# Shaping a nanobody against a snail thioredoxin-like protein

The target is thioredoxin domain-containing protein 17 from Lymnaeoidea, a group of freshwater snails. The site spans strands near its N-terminus and core, a neighboring loop, and a helical face.

Target sequence: MNMVRTISVHGYEALTKALSGIQGSVYILFSGSQDEYGVSWCPDCVKAEPVINKNLEKAPSDATFIHCHVGDRNYWKKQDNEFRKDPKFLVKCVPTLLKFGSPQRLEEEQLFKDDLIQMMFEED

Starting nanobody: QVQLQESGGGLVQAGGSLRLSCAASEHTFTFEILGWFRQAPGKEREFVAAINTSRDKTYYADSVKGRFTISRDNAKRTQYLQMSSLKPEDTAVYYCAAAVFGTTIGAPEFYSYWGQGTQVTVSS

The predicted pose of the binder on its target:
Amino acid sequence: MNMVRTISVHGYEALTKALSGIQGSVYILFSGSQDEYGVSWCPDCVKAEPVINKNLEKAPSDATFIHCHVGDRNYWKKQDNEFRKDPKFLVKCVPTLLKFGSPQRLEEEQLFKDDLIQMMFEED
Amino acid sequence: QVQLQESGGGLVQAGGSLRLSCAASEHTFTFEILGWFRQAPGKEREFVAAINTSRDKTYYADSVKGRFTISRDNAKRTQYLQMSSLKPEDTAVYYCAAAVFGTTIGAPEFYSYWGQGTQVTVSS
Repeated sequence: MNMVRTISVHGYEALTKALSGIQGSVYILFSGSQDEYGVSWCPDCVKAEPVINKNLEKAPSDATFIHCHVGDRNYWKKQDNEFRKDPKFLVKCVPTLLKFGSPQRLEEEQLFKDDLIQMMFEED
Repeated sequence: QVQLQESGGGLVQAGGSLRLSCAASEHTFTFEILGWFRQAPGKEREFVAAINTSRDKTYYADSVKGRFTISRDNAKRTQYLQMSSLKPEDTAVYYCAAAVFGTTIGAPEFYSYWGQGTQVTVSS
């Protein structure tokens, strides 16, 4: 069974390296990082995770799904961090799921809704 | 759909050891979170152990620290739970679980793929 390719990256540099080699459609989920105890600082990211996970089978099989851990809360709150500034991303909040190279994105509580996630994966 | 299948359960005397295995069907996912849970009759399913594969970090419930070890073999798409110094209170159905991505490891609702369970019975 062919399903979407998935990878996880930690931080801005790792994300940009991963993107340089990818063919086809790319979806990026931006979420808060875990601490050493496995606890995320981002409650909405935690709430969205199971909803997104169960809908990954709906993603195009030739696409890549990237889970990007943006960093700790202190880094994220800096309004000049790389994710907020980079015109390719312009991430305002977490969680954010975007289709790379496209204006399509879902933010925060939109990611608690199965039908919105499914529609994003089904759009061309 | 990815399926998980446990093996290696059985009856063992207190103080003994068992190794549980959990094989995943062929898939293109890389699971970021691999976990084990257990459920005794009349109790809620409880966390036992997990690996965050992107951080190569393991986590254990306090009740099993020092006695249980979680591991994986990516080439075989298999995760393992090595159980030593088993006690009667370890008697339960053990479930392997996986999530394609995640920032939380300790609660069952954050895992999207589950095995059917394998019985471990520890006699006194």

Residues are numbered sequentially along each chain, without an antibody numbering scheme. Every structure and outcome here reflects a prediction model's reading of the interface, and none comes from an experiment.

At the start, the binder's CDR1 lies along the target's N-terminal strand, CDR2 meets H10 and the Q34–G38 loop, and CDR3 covers the helical face from V46 to L56.

## CDR3 at the helical face

Trial 1 makes the binder substitution F110→Y, a large predicted gain that becomes the running best. The phenylalanine rests against target V46 and P50, while the tyrosine keeps only V46 and shows no hydrogen bond from its new hydroxyl. Elsewhere, binder R55 and Y59 pick up target Q34 and binder T104 reaches V46. The benefit may come from a resettled interface, since the local contacts do not explain it.

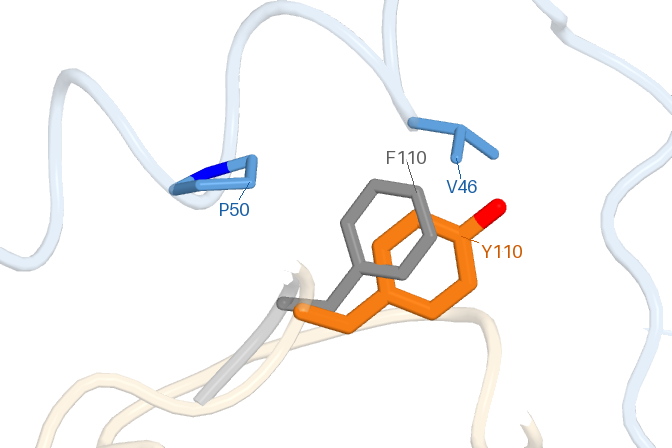
F110→Y beside target V46 and P50, with the old side chain gray, the new one orange and target residues blue. Only one of the repeated predictions is pictured each time, with dashes for its possible hydrogen bonds; the description keeps to bonds found in a majority of the models.

## The strands and the central pocket

In trial 2, E32→H leaves the design far less likely to bind, by the model. The binder's glutamate hydrogen-bonds to target S8, H67 and H69, but with histidine the model cannot settle on a placement. A carboxylate probably suits this cluster of hydrogen-bond donors much better than another imidazole does.

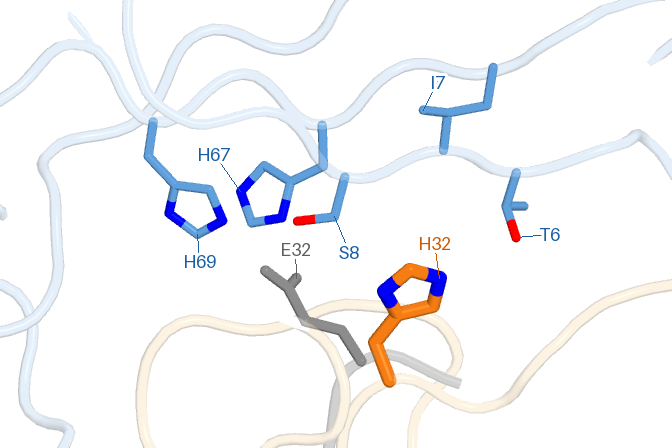
E32→H with target T6, I7, S8, H67 and H69.

Trial 3 pairs Y59→L with F101→Q and comes out behind in the prediction. Leucine gives up the tyrosine's hold on target Q34, Y37 and G38. Binder F101 fills a largely hydrophobic pocket, and glutamine stays near target E49, N53 and H67 while losing L29, I52, L56 and F65. Removing either ring could account for the loss.

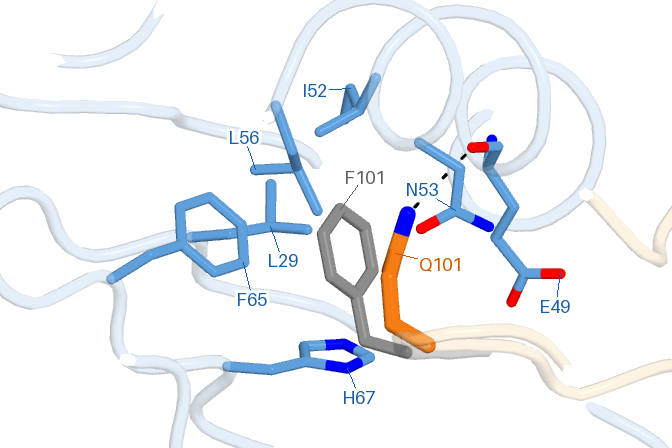
F101→Q among target L29, E49, I52, N53, L56, F65 and H67.

Y59→F and T103→L, in trial 4, are predicted to strengthen binding, and both join the running best. Binder F59 keeps its contact with target Y37 and G38 but loses the hydrogen bond to Q34. At 103, leucine trades threonine's side-chain hydrogen bond to target E49 for broader packing that takes in S31, S40, C45, V46 and H67, plus a backbone bond to S40. Better filling is a plausible cause, though this trial alone cannot separate the substitutions.

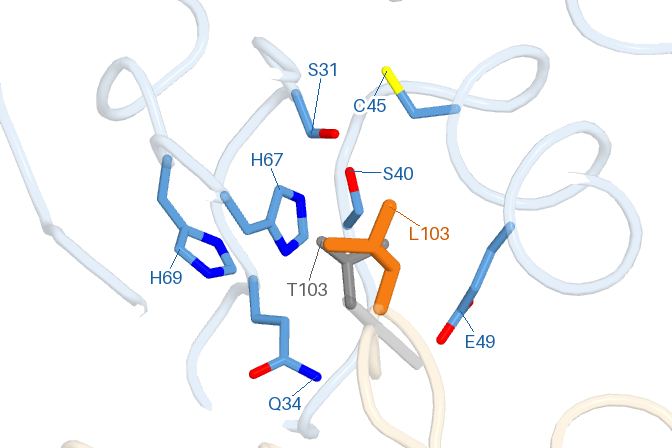
T103→L with target S31, Q34, S40, C45, E49, H67 and H69.

Trial 5 tries E32→L, a large predicted loss. Leucine's side chain cannot hydrogen-bond to target S8, H67 or H69, and again no reliable placement emerges. Together with the histidine result, this suggests that the patch favors the acidic group.

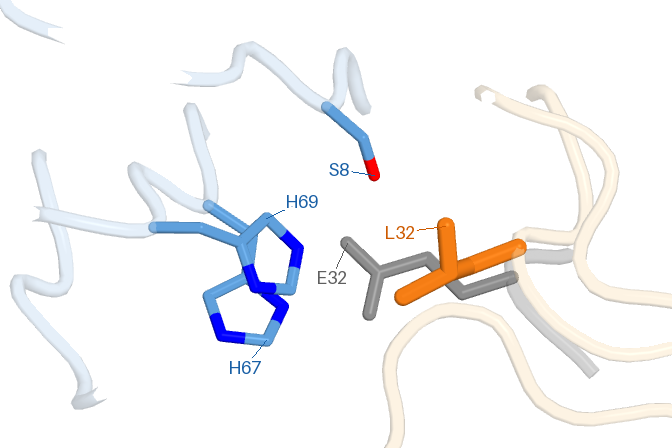
E32→L facing target S8, H67 and H69.

## The N-terminal edge and its neighbors

With H27→A, trial 6 falls behind the running best in the prediction. The binder's histidine only grazes target M3, and alanine makes no lasting contact. Binder V2 also loses M3, and the hydrogen bonds from binder T28 to target T6 and from binder Y113 to target E57 disappear. H27 may help position the residues around it.

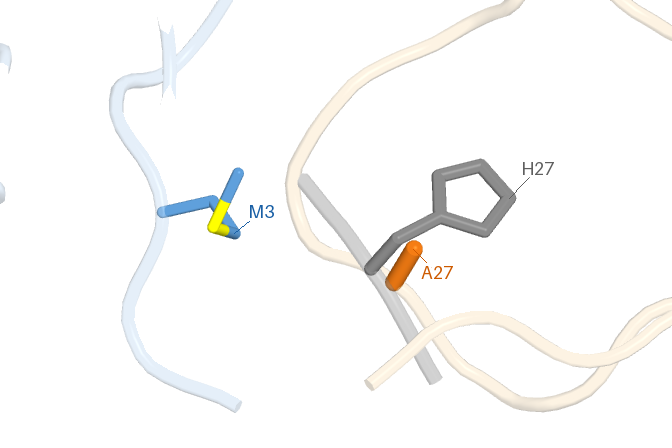
H27→A near target M3.

Trial 7 combines N52→Q and F101→M, which are predicted to destabilize the complex. Binder Q52 preserves the hydrogen bond to target Q34. Methionine occupies part of the pocket but misses target L29 and L56. As with glutamine at 101, a flexible chain seems to fill this space less fully than a ring, although the change at 52 may contribute.

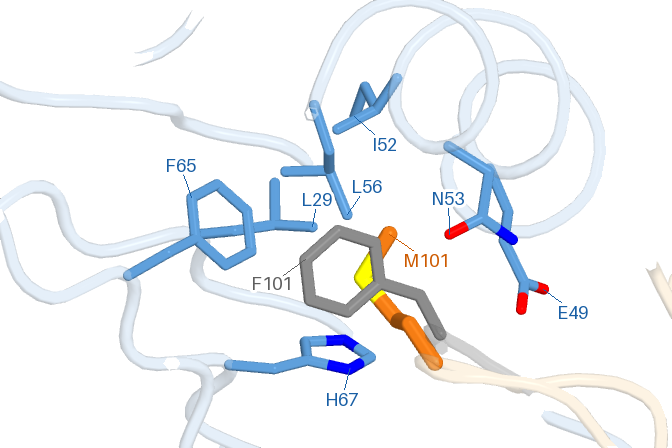
F101→M among target L29, E49, I52, N53, L56, F65 and H67.

T30→Q and V100→L put trial 8 far behind in the prediction. Binder Q30 retains a backbone hydrogen bond to target T6 but loses the one made by threonine's hydroxyl. Valine at 100 sits against target T6 and L56, whereas the larger leucine only skims them. Binder T28 also loses bonds to target V4 and T6, so the added bulk at either position may loosen CDR1 from the strand.

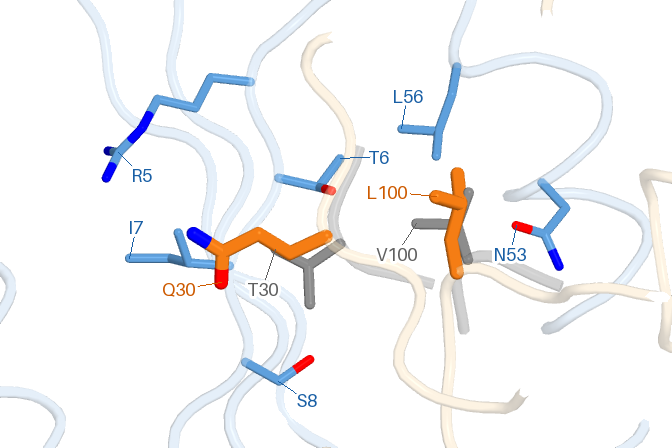
V100→L and T30→Q with target R5, T6, I7, S8, N53 and L56.

Trial 9, T28→E, is predicted to weaken binding. The binder's threonine hydrogen-bonds to the backbone of target M3 and V4, leans on R5, and pairs its own backbone with T6. Glutamate makes only glancing contact with M1, R5 and T6. A short hydroxyl side chain apparently serves better here than a negative charge, even beside an arginine.

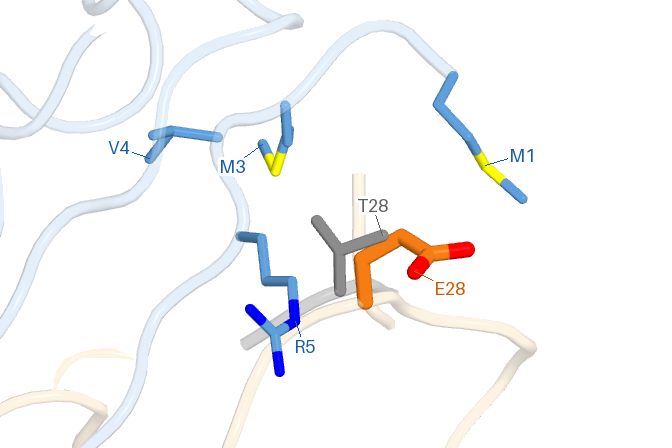
T28→E alongside target M1, M3, V4 and R5.

## Around the target's Q34 loop

Trial 10 brings I105→S and Y110→W, and the predicted loss is large. Serine drops the isoleucine's faint contact with target Y37 and G38. Tryptophan adds target E49 to the V46 and P50 that tyrosine touches in the running best. Meanwhile, binder L103 loses target S31 and its backbone bonds to S40 and E49, hinting that one or both substitutions disturb the seating of CDR3.

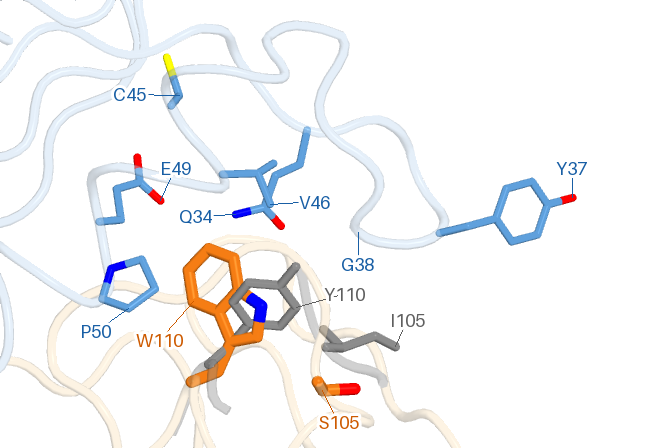
Y110→W and I105→S with target Q34, Y37, G38, C45, V46, E49 and P50.

In trial 11, R55→L makes the design far more likely to bind, by the model, and is carried forward. The binder's arginine only brushes target H10, while leucine settles against Q34. Binder S54 gains a backbone hydrogen bond to H10 and binder L103 also reaches Q34, although some hydrogen bonds to target Q34 and N53 go. Replacing a long, underused charged side chain may let CDR2 fit more closely.

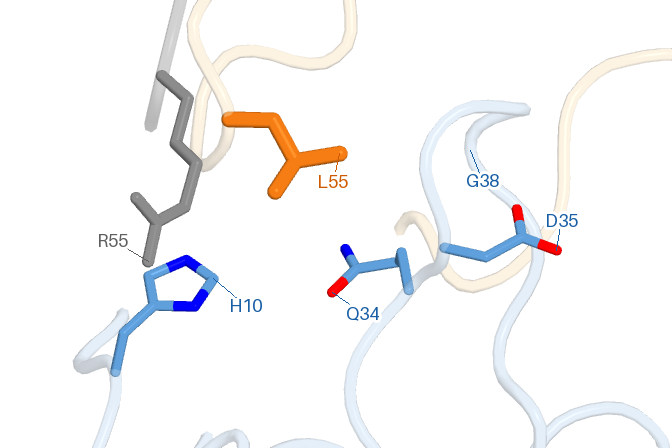
R55→L beside target H10, Q34, D35 and G38.

## CDR1 and the helical rim

Trial 12 makes T28→L and Y110→N, which are predicted to weaken binding sharply. Leucine loses the threonine's bonds to the target backbone, and binder F29 and T30 lose contacts with target T6. Asparagine exchanges ring packing against target V46 and P50 for hydrogen bonds to E49 and N53. The new polar contacts evidently do not compensate, but the cost cannot be assigned to either substitution.

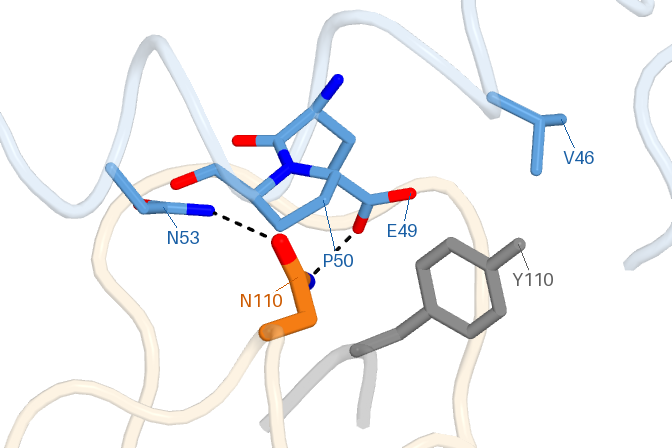
Y110→N with target V46, E49, P50 and N53.

F29→N, in trial 13, also comes out far behind in the prediction. The binder's phenylalanine lies against target M3 and T6, while asparagine finds no stable partner. Neighboring T28 loses its bond to target V4 as well, suggesting that the ring both covers this surface and steadies CDR1.

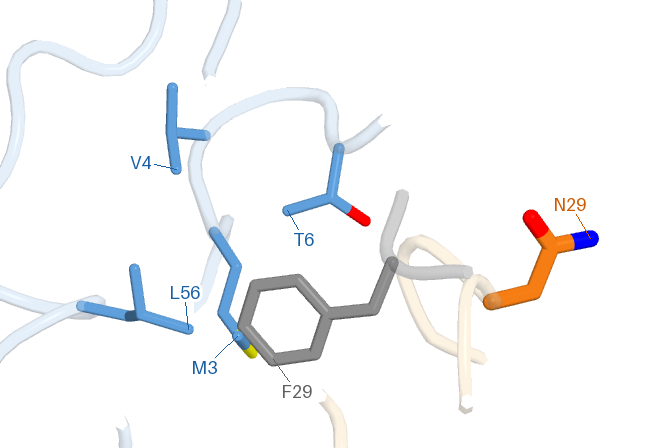
F29→N near target M3, V4, T6 and L56.

## The Y37–G38 turn and the nearby helix

Trial 14 restores tyrosine with F59→Y and leaves the prediction essentially level, so the running best keeps F59. Either ring lies against target Y37 and G38, and the hydroxyl adds no hydrogen bond. This points to T103→L as the likelier source of the gain in trial 4, though the surrounding design has since changed.

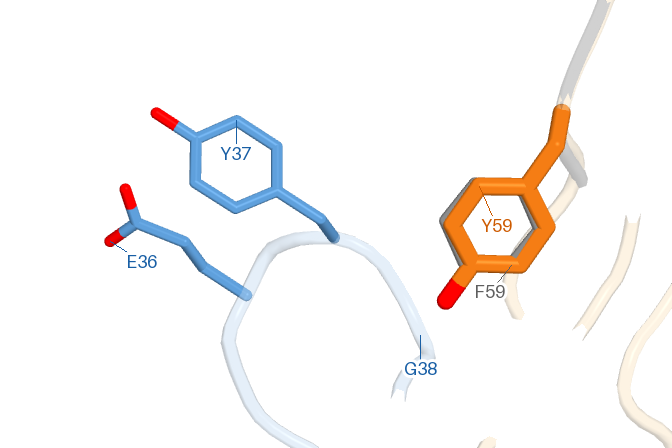
F59→Y beside target E36, Y37 and G38.

Trial 15 couples F59→Y with T104→V, for a predicted loss. Since F59→Y alone is neutral, the valine is the likely cause. Threonine and valine are similar in shape and both touch target V46, so the direct contacts do not explain the difference.

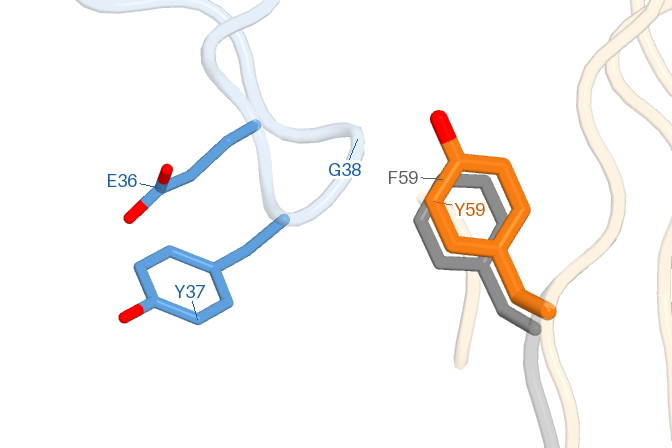
F59→Y with target E36, Y37 and G38.

## The whole interface

The overall best is the design from trial 11, carrying R55→L, Y59→F, T103→L and F110→Y. By the model it is far more likely to bind than the starting nanobody, and its interface is confidently predicted.

Final sequence: QVQLQESGGGLVQAGGSLRLSCAASEHTFTFEILGWFRQAPGKEREFVAAINTSLDKTFYADSVKGRFTISRDNAKRTQYLQMSSLKPEDTAVYYCAAAVFGLTIGAPEYYSYWGQGTQVTVSS

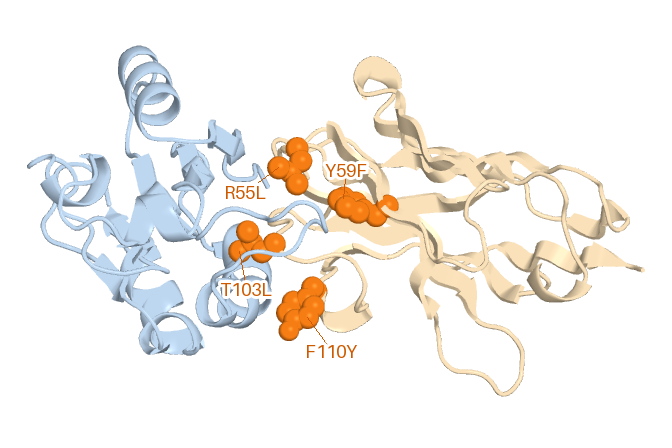
The final complex, with the target pale blue, the binder pale orange and side chains that differ from the start shown as orange spheres.

Along the target's strands, the predictions favor a precisely fitted CDR1. That means glutamate at binder position 32 for target S8, H67 and H69, threonine at 28 for the exposed backbone, phenylalanine at 29 over M3 and T6, and histidine retained at 27.

Across the target's loop and helical face, they favor hydrophobic side chains of suitable size: leucine at binder position 55 and probably 103, tyrosine at 110, and either phenylalanine or tyrosine at 59. Position 104 is an exception, with threonine preferred over valine. Binder T30, V100 and the pocket-filling F101 also look worth keeping, though that evidence comes from paired substitutions.

The predictions argue against removing the carboxylate at 32, giving up CDR1's bonds to the target backbone, or replacing well-seated rings with smaller polar groups. Extra bulk at 100 or 110 is also suspect, even where it adds a contact.